The target is a carrier domain-containing protein from an unclassified Micromonospora.

Target sequence: MNTEKHEQLGDPVTTNEPVREPGTVVRDVVAAAWRDALRVERVGDDDNFFRLGGDSLTAARLAAALRTALDVRVPMSAVFEHPTVAELAAALRAEHGPALDETAEQYLTVLGYSDADTASILGRLE

Starting binder sequence: PSLEELIYDFKFNLGNFLEYVDYSVREVRENGASEEQKEEILREYEDFIAFLLRKLKEIIEKAAQ

This is the structural model for those sequences.
Amino acid sequence: MNTEKHEQLGDPVTTNEPVREPGTVVRDVVAAAWRDALRVERVGDDDNFFRLGGDSLTAARLAAALRTALDVRVPMSAVFEHPTVAELAAALRAEHGPALDETAEQYLTVLGYSDADTASILGRLE
Amino acid sequence: PSLEELIYDFKFNLGNFLEYVDYSVREVRENGASEEQKEEILREYEDFIAFLLRKLKEIIEKAAQ
Repeated sequence: MNTEKHEQLGDPVTTNEPVREPGTVVRDVVAAAWRDALRVERVGDDDNFFRLGGDSLTAARLAAALRTALDVRVPMSAVFEHPTVAELAAALRAEHGPALDETAEQYLTVLGYSDADTASILGRLE
Repeated sequence: PSLEELIYDFKFNLGNFLEYVDYSVREVRENGASEEQKEEILREYEDFIAFLLRKLKEIIEKAAQ
């Protein structure tokens, strides 16, 4: 679970972020984009986008968010072809290679400041 | 997946494509679109149609088993 013991991303300036396992960062970006597009707080790696209420419009929104977060083109049809978080993340990484991990890590660093604050607040209220 | 599941999934995917067409046409009619915006919409259609054709091939290959 916590596999970044020697990760250089652990620079003291930014170490309040959750530690990420190598090879899961693209999946985490996809999951975050799903939560935003579907307006839900949680998604599992094997949940089906369309069983959670996704449709073509939310799939287009998800693809647009991923294009911004990962700096690669993501057609909305990719969401239909790979309708789970795990499948879509694997497909994107296979298509764009391991360099995508670096872009995803940078995005999660920025997102982590925002989402960590929100998650901490929500955790206290529940 | 069974042949019946492949056909069901195809119908679902086709229906969602048709909804996107309705939406995108309505957006262009109501809000206009630049040449670049129209090209992007057409590119989304092309990608989705290519995906649907791949699924049809899968259905025919399954039916032939």

Every structure and every change in binding described here is a computer prediction, not a measurement.

What does N16Q, in the binder's first helix, do to the starting design?

Prediction: The swap is expected to enhance affinity greatly. The binder's Asn16 packs against the target's Ser56 and Phe80, and hydrogen bonds with Ser56 through both its backbone and its side chain. Gln16 keeps all of this and also reaches the target's Asp55. Its extra methylene probably lets the same amide fit the site more fully. This design becomes the current lead.

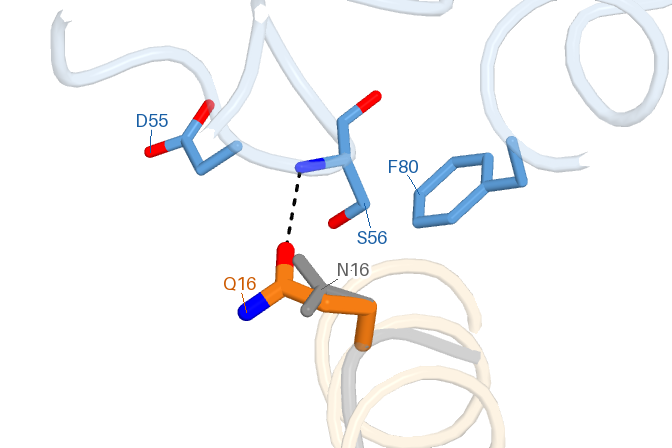
N16Q beside the target's Asp55, Ser56 and Phe80, with the old side chain in gray, the new one in orange and target residues in blue. In every panel, a dashed line is a polar contact in that particular model; the description keeps to bonds found in a majority of the models.

How does the current lead respond to E44N, in the second helix?

Prediction: This step is predicted to weaken binding. The binder's Glu44 packs on the target's Met76 and accepts a hydrogen bond from its backbone. Asn44 keeps the packing but loses the bond, perhaps because it is too short, and the binder's Phe48 slips off the target's Ser77. Glu44 stays.

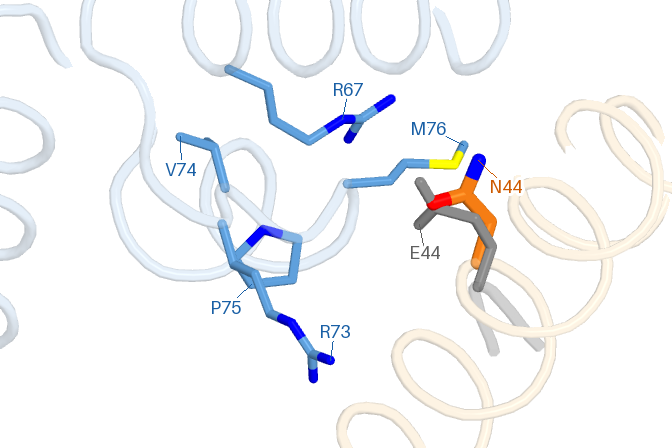
E44N with the target's Arg67, Arg73, Val74, Pro75 and Met76.

What about a swap in each helix, Q16S+F48H?

Prediction: Together they are expected to reduce affinity sharply, and no reliable bound arrangement emerges. Serine lacks the reach of Gln16, while histidine is smaller and more polar than Phe48, which lies against the target's Met76, Ser77 and Phe80. Either could be responsible, and neither is kept.

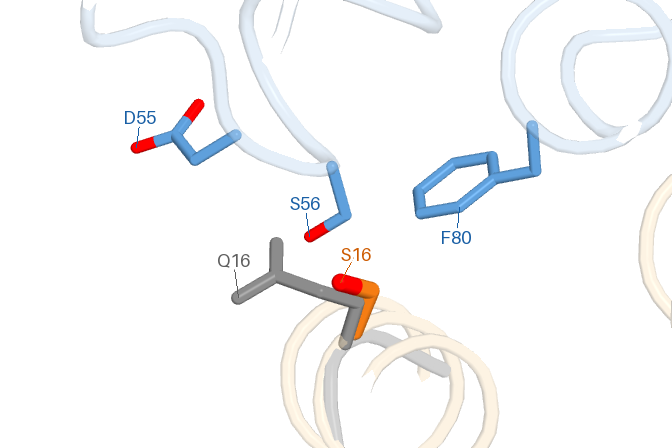
Q16S, with the variant laid onto the earlier design's pose, near the target's Asp55, Ser56 and Phe80.

How does D47M, in the second helix, fare?

Prediction: Binding is predicted to weaken considerably. The binder's Asp47 forms a salt bridge with the target's Arg73 and rests on Pro75. Methionine still rests on the proline but cannot pair with the arginine. Packing alone seems insufficient at a position with polar partners within reach, so Asp47 remains.

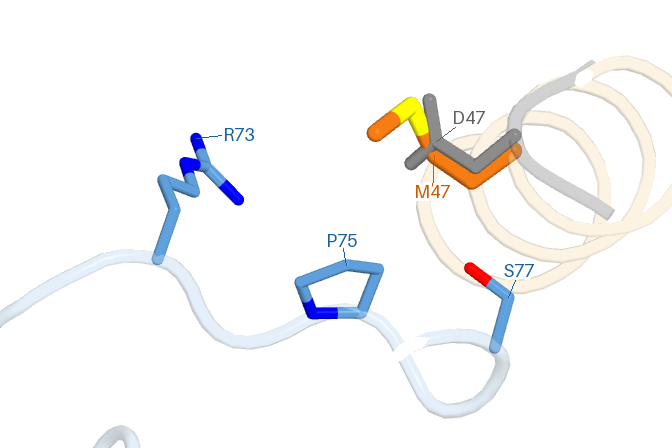
D47M with the target's Arg73, Pro75 and Ser77.

Back in the first helix, what follows from Q16L?

Prediction: The swap is expected to reduce affinity severely, leaving the complex without a dependable model. Leucine is close to glutamine in size, but its side chain cannot hydrogen bond to the backbone of the target's Ser56. Because this swap comes alone, it suggests that position 16 needs its polar tip as well as its bulk. Gln16 is retained.

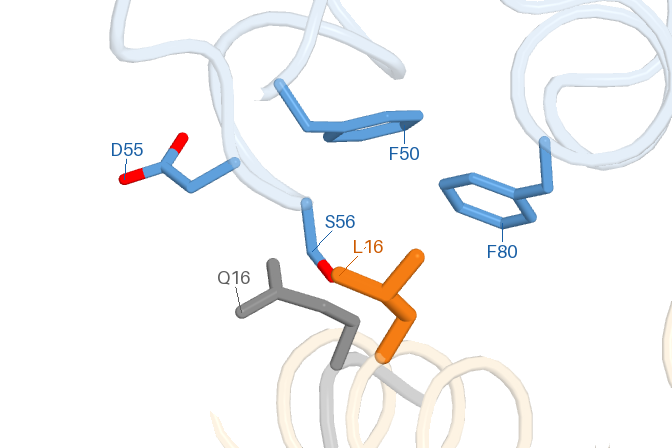
Q16L among the target's Phe50, Asp55, Ser56 and Phe80.

What is the effect of R43W, in the second helix?

Prediction: This swap is predicted to strengthen binding. The binder's Arg43 lies against the target's Arg73, putting like charges close together. Tryptophan removes that repulsion and packs on both Arg73 and Pro75, and its broad ring plausibly suits the flat face of one and the nonpolar ring of the other. Meanwhile the binder's Asp47 trades its salt bridge with Arg73 for a hydrogen bond to the target's Ser77, so that bridge is not indispensable. The design with Trp43 is now the current lead.

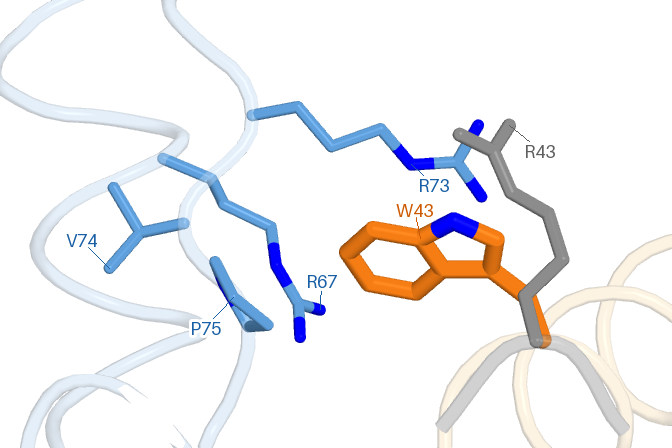
R43W with the target's Arg67, Arg73, Val74 and Pro75.

Where does Y20E, in the first helix, take the design?

Prediction: Affinity is expected to drop steeply. The binder's Tyr20 covers the target's Ala60 and Met76, whereas glutamate holds only Met76. The binder also loses the hydrogen bond from its Gln16 backbone to Ser56, and the packing of its Glu44 on Met76. A charged side chain is probably a poor cover for this nonpolar patch, and the ring may also steady its neighbors. The current lead keeps Tyr20.

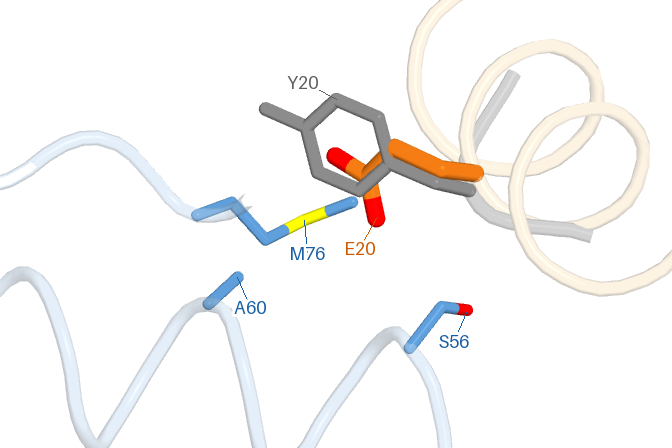
Y20E with the target's Ser56, Ala60 and Met76.

What happens with E44F?

Prediction: The step is predicted to weaken binding. In the current lead, the binder's Glu44 forms a salt bridge with the target's Arg67 as well as its hydrogen bond to the Met76 backbone. Phenylalanine packs on Ala60 and Met76 but makes neither polar link, and the binder's Phe48 again leaves Ser77. New links appear, from the binder's Glu39 to Arg73 and from its Asp47 to the Ser77 backbone, yet they apparently do not compensate. Both replacements for Glu44 lose the bond to Met76, which hints at its value. The swap is dropped.

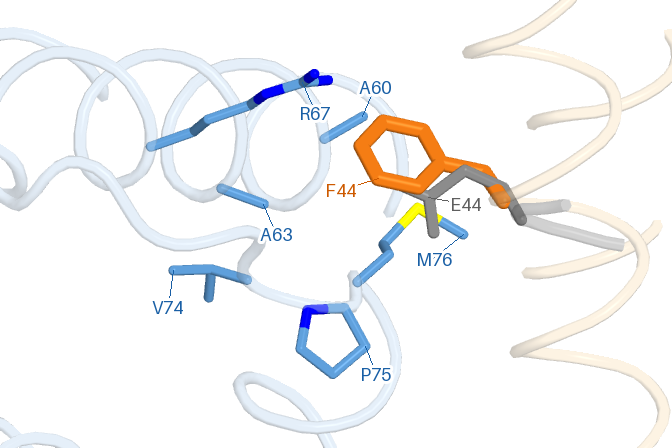
E44F with the target's Ala60, Ala63, Arg67, Val74, Pro75 and Met76.

How does the pair Q16D+W43R perform?

Prediction: It is expected to reduce affinity drastically, with no trustworthy placement of the binder. Restoring Arg43 gives up tryptophan's packing, but the earlier lead carried Arg43 and still docked, which points to Asp16. Aspartate cannot donate a hydrogen bond as an amide does, and it would bring negative charge near the target's Asp55. The current lead is unchanged.

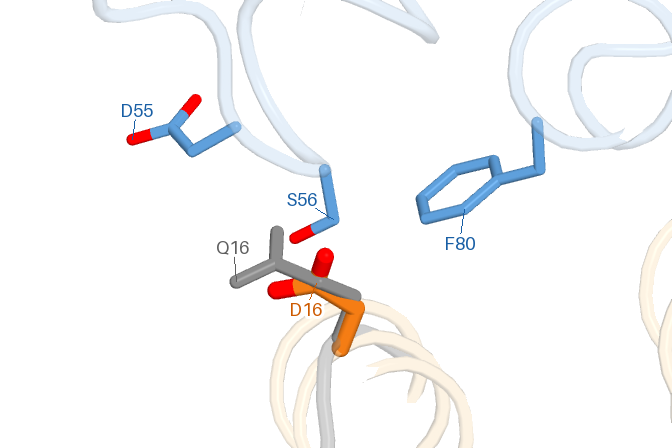
Q16D near the target's Asp55, Ser56 and Phe80.

And what of Y23D+E40R, one swap in each helix?

Prediction: Binding is predicted to weaken. The binder's Tyr23 packs on the target's Leu57, which Asp23 only grazes. Its Glu40 forms salt bridges with the target's Arg67 and Arg73, while Arg40 loses them and sets a positive charge beside Arg67. Both changes look unfavorable, though their shares cannot be separated. Neither goes forward.

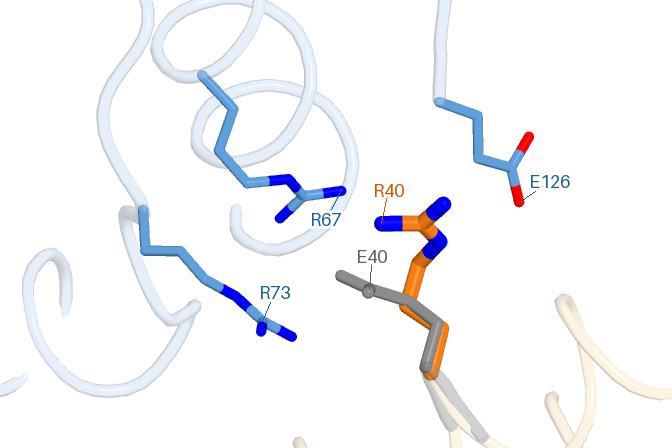
E40R with the target's Arg67, Arg73 and Glu126.

What does N31K, at the end of the first helix, change?

Prediction: Affinity is expected to stay about the same. Neither asparagine nor lysine makes a lasting contact with the target from here, so the added charge presumably has little to act on. The current lead keeps Asn31.

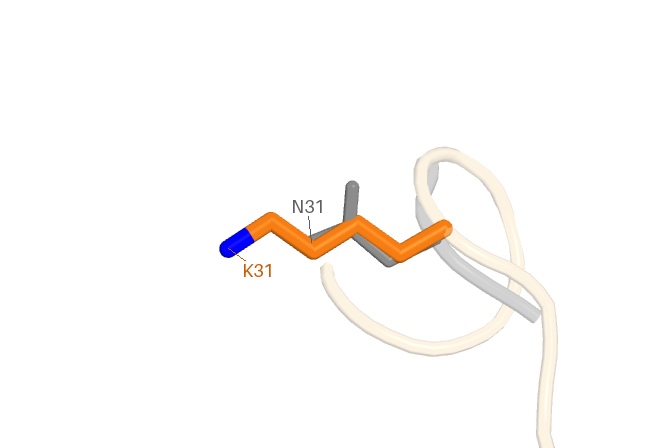
N31K, with no target residue close enough to be drawn.

How does E40W play out in the second helix?

Prediction: Binding is predicted to be essentially unchanged. The binder gives up the salt bridges from Glu40 to the target's Arg67 and Arg73, and Trp40 packs on Arg67 instead. The packing may offset the loss, or these bridges may contribute little. Either way, an acid is not required here, although Glu40 stays.

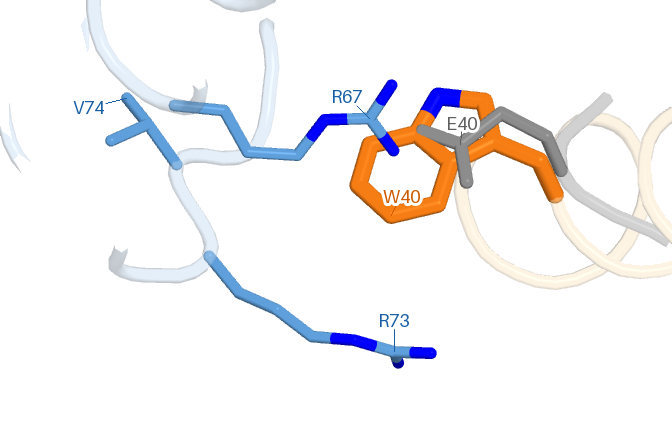
E40W with the target's Arg67, Arg73 and Val74.

What comes of N13W+Y20N, both in the first helix?

Prediction: The pair is expected to reduce affinity markedly. Where Asn13 merely brushes the target's Phe80, Trp13 packs on Phe50 and Phe80. Asn20, however, loses tyrosine's hold on Ala60 and Met76 and only skims the surface. The binder's Gln16 gains a hydrogen bond to Ser56, while its Phe48 loses Ser77. Given the result for Y20E, removing Tyr20 is the likelier cause, but Trp13 is not tested alone. Both swaps are set aside.

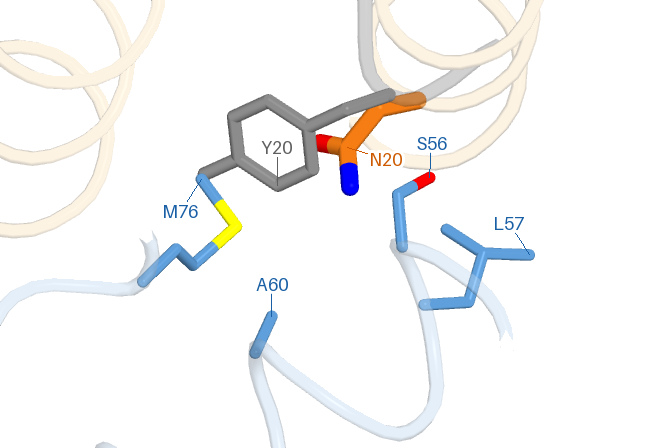
Y20N with the target's Ser56, Leu57, Ala60 and Met76.

How much difference does F51L make in the second helix?

Prediction: This swap is predicted to weaken binding substantially. The binder's Phe51 packs on the target's Ser77, Phe80 and Glu81. Leucine keeps Ser77 and Glu81 but no longer reaches Phe80. Being hydrophobic is apparently not enough, and the contact between the aromatic rings probably matters. Phe51 remains.

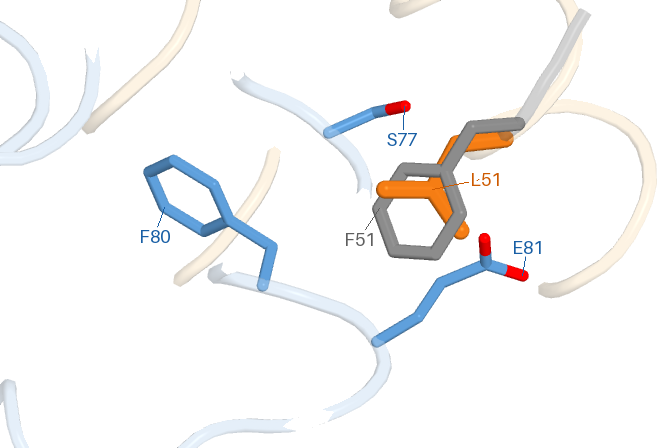
F51L with the target's Ser77, Phe80 and Glu81.

What do E19F+Y23H, a turn apart in the first helix, do together?

Prediction: They are expected to enhance affinity. The binder's Glu19 hardly meets the target's Ser56, whereas Phe19 packs on Leu57. His23 preserves tyrosine's contact with that same leucine, and the binder's Gln16 gains a further hydrogen bond to Ser56. Fuller cover of the nonpolar Leu57 is a plausible reason, though neither swap can be credited individually. Both enter the current lead.

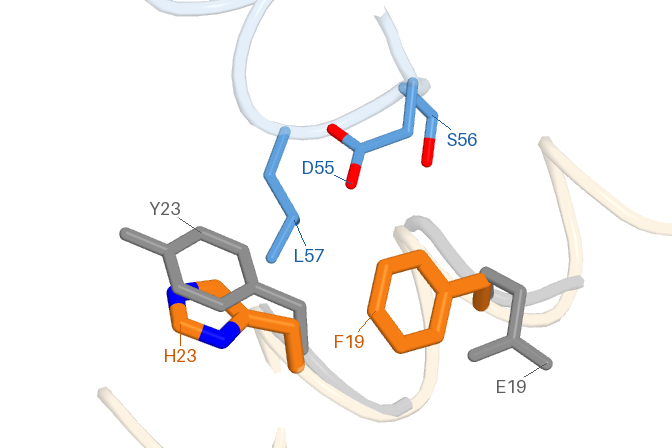
E19F+Y23H with the target's Asp55, Ser56 and Leu57.

In the second helix, what is the result of F48L+F51Y?

Prediction: Binding is predicted to weaken greatly. Leu48 and Tyr51 keep the same target partners as the phenylalanines, and Tyr51 adds a hydrogen bond to the Phe80 backbone, so the local contacts do not explain the result. Elsewhere, the binder's Phe12 leaves Phe80, its Tyr20 leaves Ala60, and its Gln16 loses the added bond to Ser56. In exchange, its Asn13, Phe19 and Asp47 gain contacts with Phe80, Asp55 and the Ser77 backbone, respectively. The binder may have shifted to a poorer fit. Both phenylalanines stay.

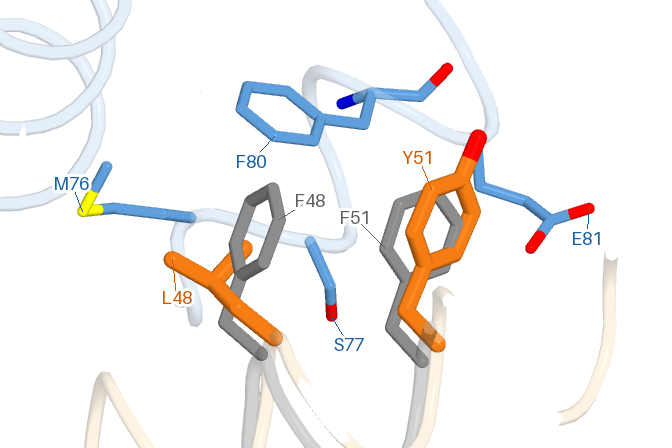
F48L+F51Y with the target's Met76, Ser77, Phe80 and Glu81.

How does N13Y affect the current lead?

Prediction: Little change in affinity is expected. Tyr13 packs on the target's Phe80, which Asn13 only brushes. The binder already surrounds that ring with Phe12, Gln16, Phe48 and Phe51, so further cover may add little. The swap is not adopted.

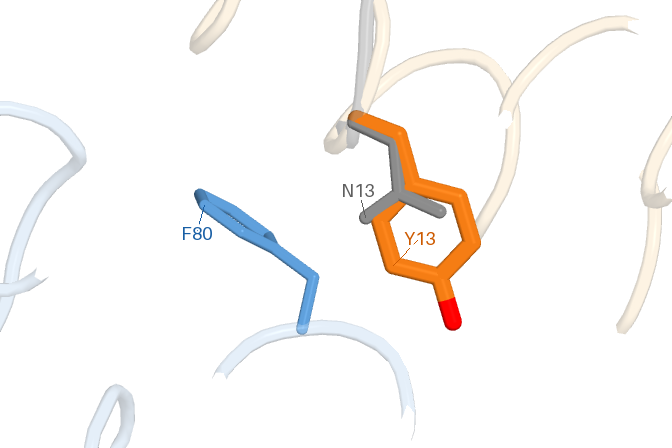
N13Y beside the target's Phe80.

And N13I, at the same position?

Prediction: Binding is predicted to hold roughly level. Isoleucine, like asparagine, makes only glancing contact with the target's Phe80, and the binder's Trp43 loses its packing on the target's Val74 with little apparent cost. Position 13 seems to be a tolerant edge of the interface. Asn13 stays.

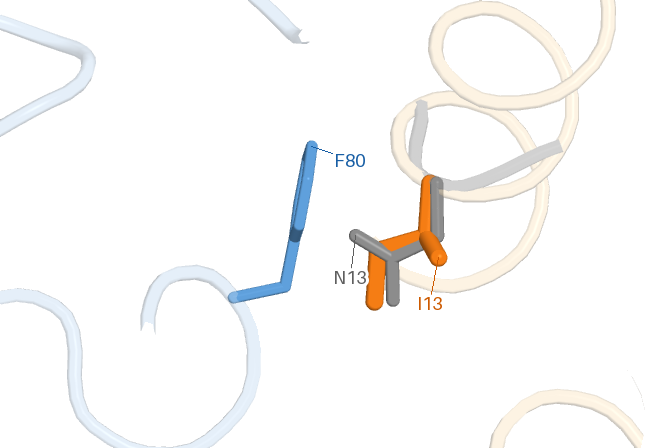
N13I beside the target's Phe80.

What follows from E44R+R54E, both in the second helix?

Prediction: The pair is expected to reduce affinity heavily, and no convincing complex forms in the model. The binder's Glu44 pairs with the target's Arg67 and bonds to the Met76 backbone, while its Arg54 pairs with the target's Glu81. Reversing both charges would turn each salt bridge into a repulsion, though the damage cannot be assigned to either swap. Neither is kept.

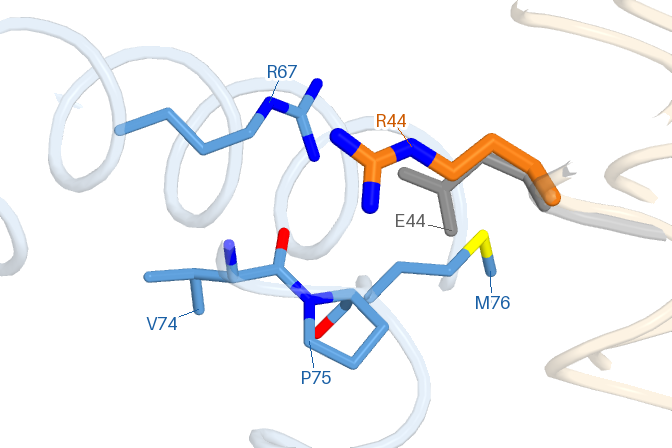
E44R, with the variant laid onto the earlier design's pose, near the target's Arg67, Val74, Pro75 and Met76.

The best design overall carries N16Q+E19F+Y23H+R43W. It has a confidently modelled interface and is predicted to bind far more strongly than the starting design.

Final binder sequence: PSLEELIYDFKFNLGQFLFYVDHSVREVRENGASEEQKEEILWEYEDFIAFLLRKLKEIIEKAAQ

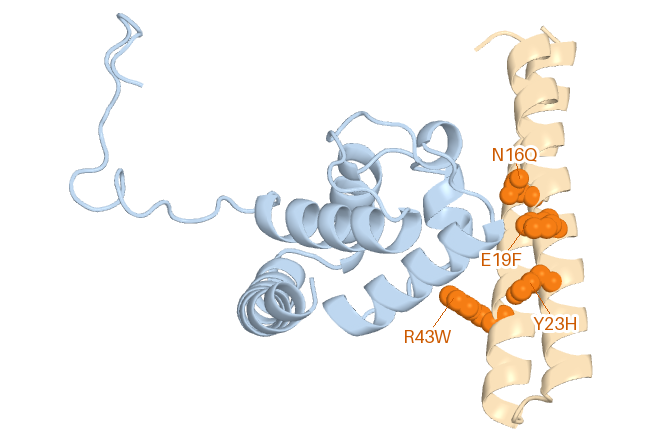
The whole final complex, with the target in pale blue, the binder in pale orange and the side chains that differ from the start as orange spheres.

So what does this target want from a binder? The predictions favor glutamine at binder position 16, where an amide with enough reach bonds to the target's Ser56 and packs on Asp55 and Phe80. Around it they favor aromatic side chains: Tyr20 over the target's Ala60 and Met76, Phe48 and Phe51 against Ser77 and Phe80, and Trp43 along the loop from Arg73 to Pro75. Phe19 and His23 are favored as a pair over the target's Leu57. The binder's Phe12 packs on Phe50 and Phe80, but is never varied.

Among the polar positions, the predictions favor the binder's Glu44 for the target's Arg67 and Met76 backbone, and its Asp47 for Ser77 or Arg73. Its Arg54 complements the target's Glu81, although it is never swapped alone. Binder positions 13, 31 and 40 tolerate the single swaps tried.

The predictions argue against removing the amide at position 16, shrinking the rings at 20 and 51, exchanging the acids at 44 and 47 for nonpolar groups, and placing positive charge beside the target's Arg67 and Arg73. Added contacts appear to help only when the existing packing and key hydrogen bonds survive.